A binder for this site on a bacterial lipoyl-binding domain-containing protein faced an awkward chemical problem. The surface consisted largely of strands rich in serine and threonine, with a few acidic and hydrophobic residues among them. Polar groups like these are already well served by water, and a binder has to make up for whatever water it displaces.

Target sequence: MNTIKVKKYSHVLEEYVAAGTITPGFLLEFTSAGEVQAHSNAGQNMLPLFAVEDELQGRGINDDYTADEQVQTWVPYRGDFVYALLKDGEDVAIGDLLESAGDGTLQKHIPDTVSSAGELTSYTNQIVGQALEAVDLTATANTAAGRIKVRIL

Starting minibinder, 91 residues: HLIVDLDVEIDPDPPNKITVKPDIDATITIDVNKQIPKVETPDGIIITIDIDNGDPKVEVPPTAKVVSLTITREDGGKKITIKLELEIEEP

Backbone model:
């Protein structure tokens, strides 16, 4: 699979200046200067905004943007399919819920639980989407993020 | 009677962070269709925290009868105290 926009109903494409290195498939956030960077807060609120390949410049999903470049971004609708990045070390099954890993990649969402008493934490917009394929990155030789097809929720 | 207390705090920074302090075993989950938090207990109590639609909704198991439900809001709605008193009916 060689594209981030796998199944799209959204035609919302926007360009923003990169604040740093941006890989196609990153979940993005804005800086205070109005630039984009990898979403930086694991498990916290996000808005769906993804870096996509610069196909008009002949670039693919493995061609990173560097700081000060114009990043091609996509705002998916609920139900769109995104070929996102999965954090190294994750073991994801079809149907698992995914959240930001805090580095532009996604990670498995695990519900917070207490016994007897304690503190539960949740963020209303923490769920990015649902895994459409199983991906296992737990092999000891694997050190890189993977890619995973996600239905946006 | 069984008394269940939950203290809910909605943090403005970061926005929409929800903290729940139950006095019993509980899990917080996200309703995947509505993307709103639910606090669930092993006993079948479900408290849905929909910050956009006013008061939390409380569901109890069929073997329980609600004696009282008190919902108190403070700090402009950012702090919610839920006190639920149940009567458990014996078979």
């Amino acid at each position: 699979m060689n594209t981030i926009k796998v199944k799209k109903y959204s035609h919302v494409l926007e360009e923003y200046v990169a604040a740093g290195t941006i890989t196609p498939g990153f979940l993005l956030e804005f800086t205070s200067a109005g630039e984009v960077q990898a979403h930086s807060n694991a498990g916290q609120n996000m808005l769906p905004l993804f870096a996509v390949e610069d196909e008009l410049q002949g670039r693919g999903i493995n061609d990173d943007y560097t700081a000060d470049e114009q990043v091609q971004t996509w705002v998916p609708y609920r139900g769109d399919f995104v070929y996102a990045l999965l954090k190294d070390g994750e073991d994801v099954a079809i149907g698992d819920l995914l959240e930001s890993a805090g580095d532009g990649t996604l990670q498995k969402h695990i519900p917070d639980t207490v016994s007897s008493a304690g503190e539960l934490t949740s963020y209303t917009n923490q769920i990015v989407g649902q895994a459409l394929e199983a991906v296992d990155l737990t092999a000891t030789a694997n050190t890189a993020a993977g890619r995973i097809k996600v239905r946006i929720l | 009677h069984l008394i269940v207390d939950l203290d809910v705090e909605i943090d403005p920074d970061p926005p929409n962070k929800i903290t729940v302090k139950p006095d019993i075993d509980a899990t917080i989950t996200i309703d995947v269709n509505k993307q709103i938090p639910k606090v669930e207990t092993p006993d079948g109590i479900i408290i849905t925290i929909d910050i956009d639609n006013g008061d939390p909704k409380v569901e109890v198991p069929p073997t329980a009868k609600v004696v009282s439900l008190t919902i108190t809001r403070e700090d402009g709605g950012k702090k919610i105290t839920i006190k639920l008193e149940l009567e458990i009916e014996e078979p």

Every structure and binding outcome here was computed rather than measured, and is best read as a plausible guess. Each candidate was built on the reference, meaning the best design so far, and compared with it.

In the starting model, the binder's second strand made backbone hydrogen bonds with target Leu120 and Ser122, while its third strand paired with target Asp112 and Val114.

## Candidate 1: K17A+V20F

Against the starting reference, K17A+V20F likely lost on binding. In the binder's second strand, Lys17 had rested against target Thr121 and Tyr123, whereas alanine reached only Tyr123. Phe20 kept the backbone bond to target Leu120, but its ring added no contact, and binder Asn16 lost its hold on target Thr124. The two mutations came together, so neither could be blamed alone.

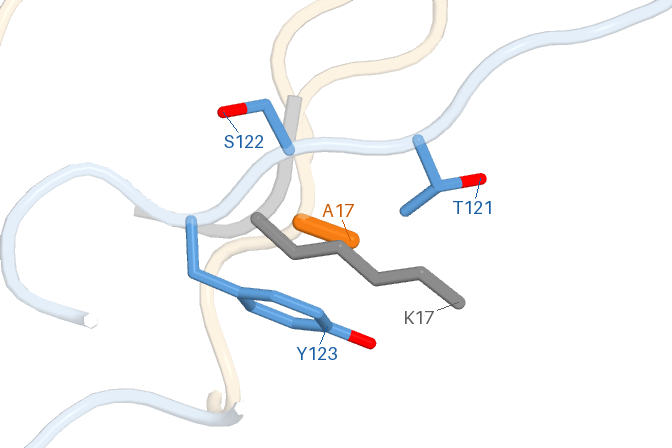
K17A beside target Thr121, Ser122 and Tyr123, with the old side chain in gray, the new one in orange and target residues in blue. Dashes in these pictures mark polar contacts in a single prediction; a bond that most other predictions lack is treated as absent in the text.

## Candidate 2: T29V

The T29V variant was predicted to bind about as strongly as the reference. Threonine and valine have similar branched shapes, and both touched target Pro111 from the third strand. The hydroxyl seemed dispensable in this pose, but a tie left the reference unchanged.

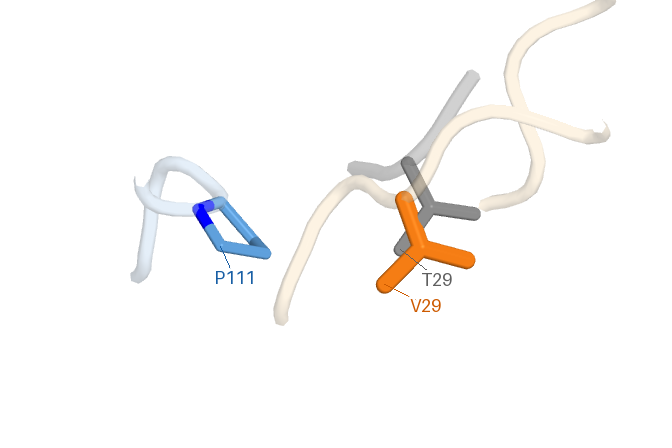
T29V beside target Pro111.

## Candidate 3: T27H

The T27H change badly hurt predicted binding. Thr27, in the binder's third strand, had formed a hydrogen bond with target Thr113, and with histidine the complex could not be modelled reliably. The larger ring may have fitted poorly where a small hydroxyl had served.

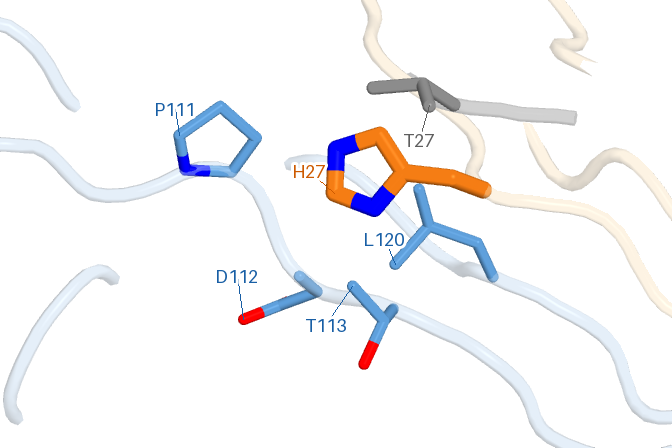
T27H with target Pro111, Asp112, Thr113 and Leu120.

## Candidate 4: I18L

Once I18L was in the sequence, computed affinity was lower. Leucine preserved the second strand's backbone bond to target Ser122 and even added packing against it, so the contacts did not explain the loss. One possibility is that isoleucine, which branches next to the backbone, supported the strand better.

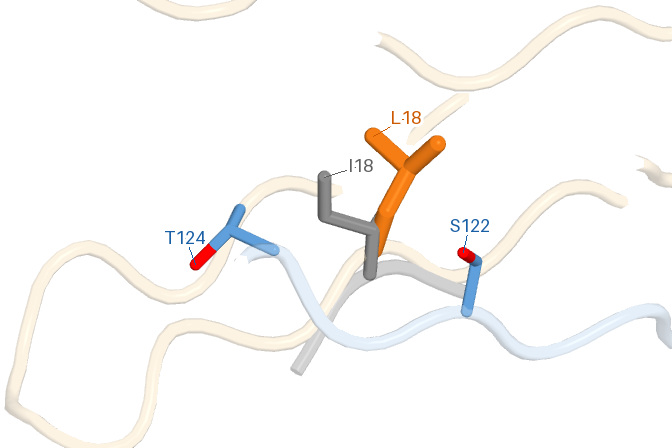
I18L near target Ser122 and Thr124.

## Candidate 5: P22I

For the P22I variant, predicted affinity improved. Pro22, in the binder's second strand, had leaned on target Val114 and Leu120. Isoleucine instead lay against target Gly118 and formed a backbone hydrogen bond with it. Proline lacks an amide hydrogen, so replacing it plausibly let the strand pairing extend.

The binder also shifted. Its Thr19 gained a hydrogen bond to target Thr121, while its Lys21 lost a salt bridge to target Glu119. Along the third strand, binder Ala26 now paired with target Ser116 and Ala117, Ile28 with target Val114, and Ile30 with target Asp112. P22I was carried forward in the new reference.

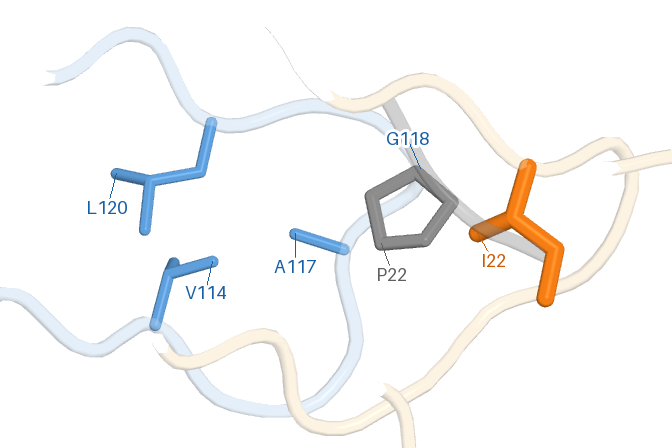
P22I among target Val114, Ala117, Gly118 and Leu120.

## Candidate 6: I28V

I28V amounted to a predicted downgrade. From the third strand, binder Ile28 had touched target Val114, Gly118, Glu119 and Leu120. With valine the pose shifted, and the residue paired with target Asp112, as in the starting design, packing against it and Leu120. Several contacts gained with P22I disappeared, suggesting that isoleucine's extra carbon helped hold the newer alignment.

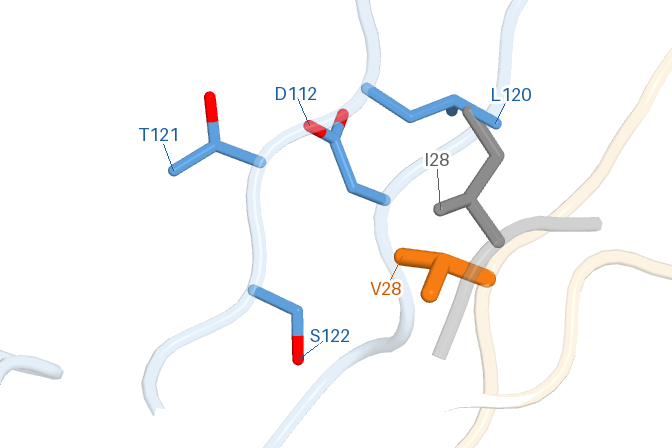
I28V with target Asp112, Leu120, Thr121 and Ser122, the old binder overlaid on the new pose.

## Candidate 7: A26E

Against the reference, A26E was expected to lose heavily. Ala26 had joined the binder's third strand to the backbone of target Ser116 and Ala117, but the glutamate variant had no dependable placement. A long, charged side chain may have been hard to accommodate where the backbones ran so close.

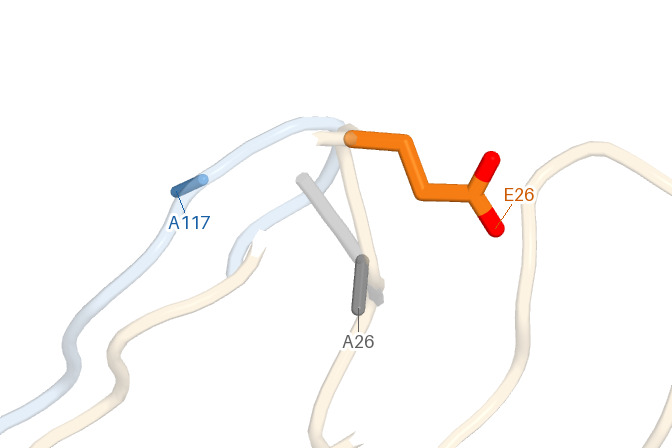
A26E near target Ala117, the variant overlaid on the earlier design's pose.

## Candidate 8: I30M+P37I

The I30M+P37I variant was modelled as binding more strongly than the reference. In the third strand, binder Met30 kept the backbone bond to target Asp112 and the contact with Ser122, but no longer reached target Leu120. Position 37, in the fourth strand, made no lasting target contact as either proline or isoleucine. The contacts therefore offered no explanation, although removing a proline might have steadied the binder's own sheet. Both mutations entered the reference.

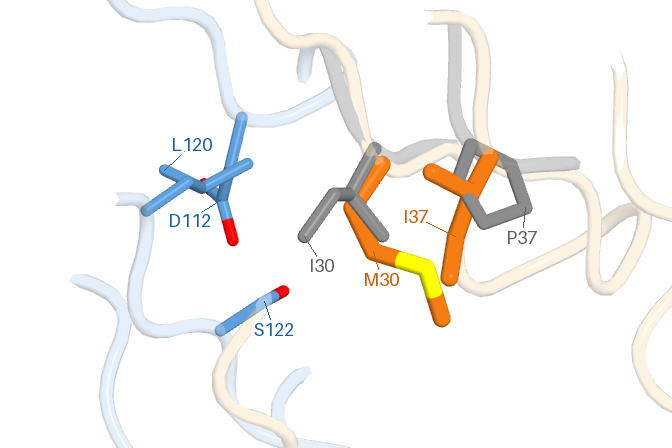
I30M+P37I with target Asp112, Leu120 and Ser122.

## Candidate 9: I28S

The I28S change severely hurt computed binding. Binder Ile28 had been nestled against target Val114, Glu119 and Leu120, and with serine no trustworthy complex emerged. Taken with the valine result, this suggested a need for hydrophobic bulk, which a small polar side chain cannot supply.

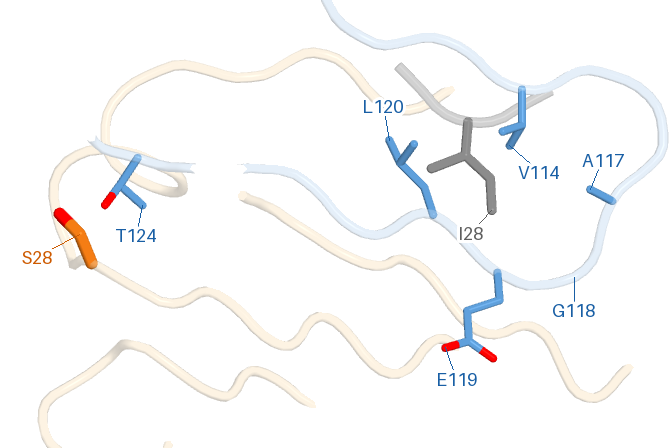
I28S overlaid on the earlier design's pose, near target Val114, Glu119 and Leu120.

## Candidate 10: I24T

With I24T in place, predicted affinity was much lower. Ile24, in a binder loop, had only grazed target Ala117 and Gly118, yet threonine left the binder's placement uncertain. Such light contact did not account for so large a loss. Isoleucine may have helped shape the loop between the two pairing strands.

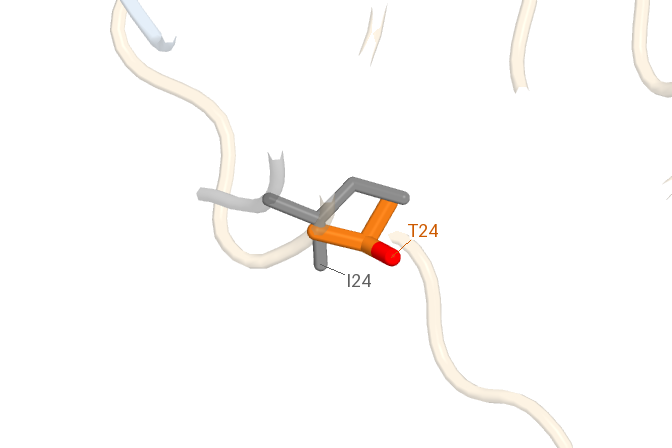
I24T overlaid on the earlier design's pose, with no target residue close enough to show.

## Candidate 11: A26Q

For the A26Q variant, modelled affinity declined sharply. Glutamine lost alanine's backbone bonds to target Ser116 and Ala117 and merely brushed target Val114, Ser115 and Ser116. Binder Ile28 also came away from target Glu119 and Leu120, and a new hydrogen bond from binder Asp31 to target His109 did not compensate. Since neutral glutamine and charged glutamate both fared badly, size was a likelier cause than charge.

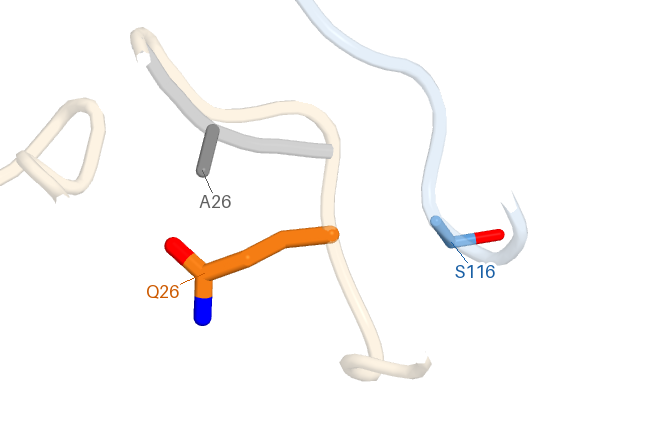
A26Q beside target Ser116, the old binder overlaid on the new pose.

## Candidate 12: I18V+I28V

I18V+I28V ranked as a large downgrade in predicted binding. Binder Ile18 had contacted target Thr124, and Ile28 had covered target Val114, Glu119 and Leu120. Trimming a carbon from each left no convincing bound arrangement. I28V had already been unfavorable alone, but the share due to I18V could not be separated.

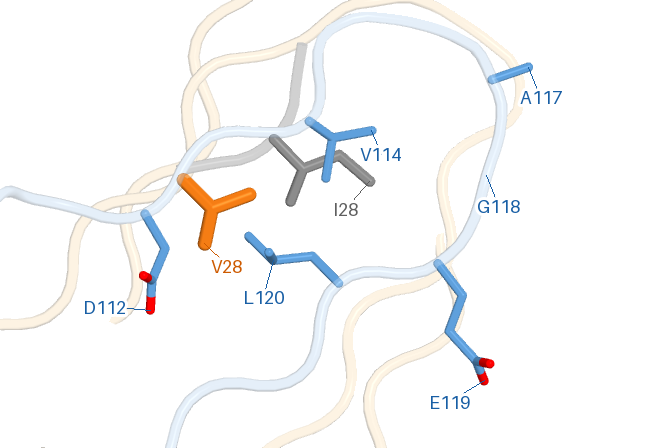
I28V with target Asp112, Val114, Glu119 and Leu120 among its neighbors.

## Candidate 13: V20Y+I28S

Compared with the reference, V20Y+I28S was predicted to lose by a wide margin. Binder Val20 and Ile28 had paired with target Leu120 and Val114 respectively, and the variant could not be positioned with any certainty. I28S alone had done similar damage, so this candidate said little about tyrosine.

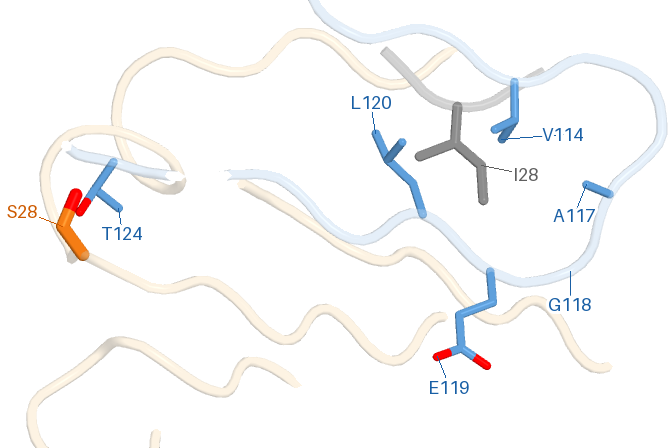
I28S near target Val114, Gly118, Glu119 and Leu120, the variant overlaid on the earlier design's pose.

## Candidate 14: M30I

The M30I variant was computed to bind more strongly than the reference. Restoring isoleucine kept the backbone bond to target Asp112 and recovered packing against target Leu120 alongside Ser122, probably because its branched shape fitted better. Binder Pro15 and Ile28 also gained hydrogen bonds, through their backbones, to target Asn45 and Thr113 respectively.

This candidate became the reference. It differed from candidate 5 only by P37I, which pointed to that mutation as the useful half of candidate 8. A favorable pair can conceal an unfavorable member, and reverting one mutation can expose it.

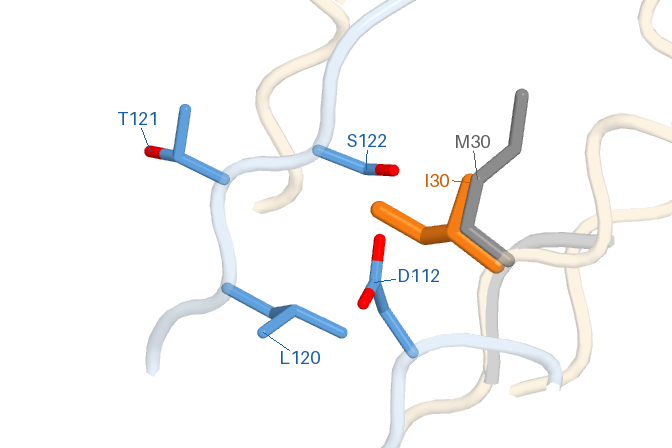
M30I with target Asp112, Leu120, Thr121 and Ser122.

## Candidate 15: D25P

The D25P change was roughly neutral for predicted binding. Aspartate and proline both rested on target Ser116 from the loop between the binder's pairing strands. The contact apparently needed no charge, and the loop tolerated a rigid residue. The reference kept Asp25.

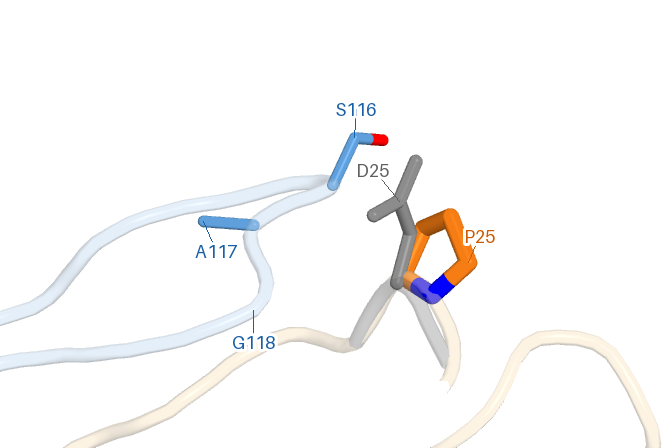
D25P beside target Ser116, Ala117 and Gly118.

## Candidate 16: K17I+K21H

Once K17I+K21H was introduced, expected affinity was about the same. In the binder's second strand, Ile17 retained contact with target Tyr123 but not Thr121. His21 exchanged lysine's packing against target Glu119 for a hydrogen bond to the backbone of target Gly118. These effects may have been small or may have cancelled, and neither mutation was kept.

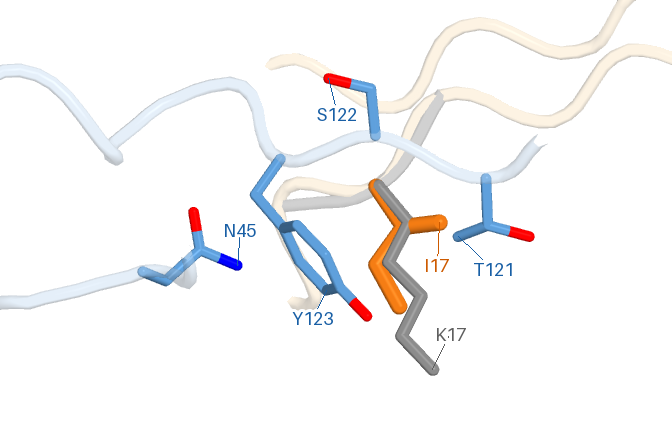
K17I with target Asn45, Thr121, Ser122 and Tyr123.

## Candidate 17: N33Y

For the N33Y variant, predicted affinity held steady. Asn33, in a binder loop, had touched target Leu97, and tyrosine reached target Ile127 as well. An aromatic ring is a reasonable partner for these hydrophobic residues, but the extra contact brought no evident gain, so the reference stood.

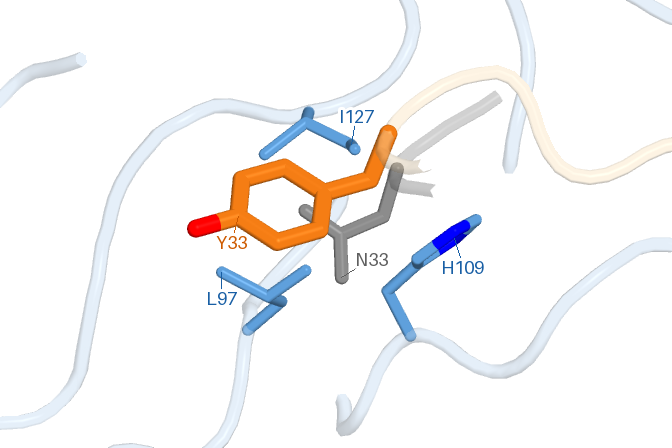
N33Y near target Leu97, His109 and Ile127.

## The resulting design and its lessons

The best design was candidate 14, which carried P22I+P37I and was predicted to bind far better than the start, with a confidently modelled interface.

Final sequence: HLIVDLDVEIDPDPPNKITVKIDIDATITIDVNKQIIKVETPDGIIITIDIDNGDPKVEVPPTAKVVSLTITREDGGKKITIKLELEIEEP

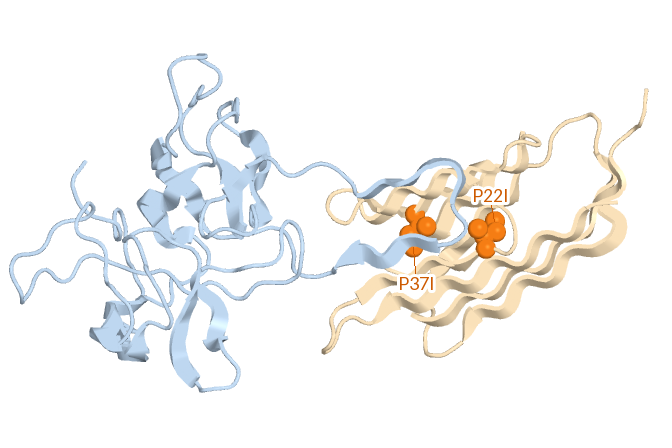
The whole final complex, with the target in pale blue, the binder in pale orange and the P22I and P37I side chains as orange spheres.

The predictions favored a binder that met this polar surface with backbone hydrogen bonds. Binder positions 16, 18, 20 and 22 paired with target Thr124, Ser122, Leu120 and Gly118, while positions 26, 28 and 30 paired along the stretch from target Ala117 back to Asp112.

On that framework, isoleucine was preferred at binder positions 28 and 30, where it packed against target Leu120, and over leucine at 18. It was also favored over proline at 22 and, by inference, at 37, away from direct contact. Position 26 did best as a small alanine, while loop positions 25 and 33 tolerated the substitutions tried.

The predictions argued against a smaller or polar residue at binder position 28, long side chains at 26, methionine at 30, threonine at 24 and, at least in the starting pose, histidine at 27. Overall, they favored keeping both strands paired with the target and supporting them with branched hydrophobic side chains.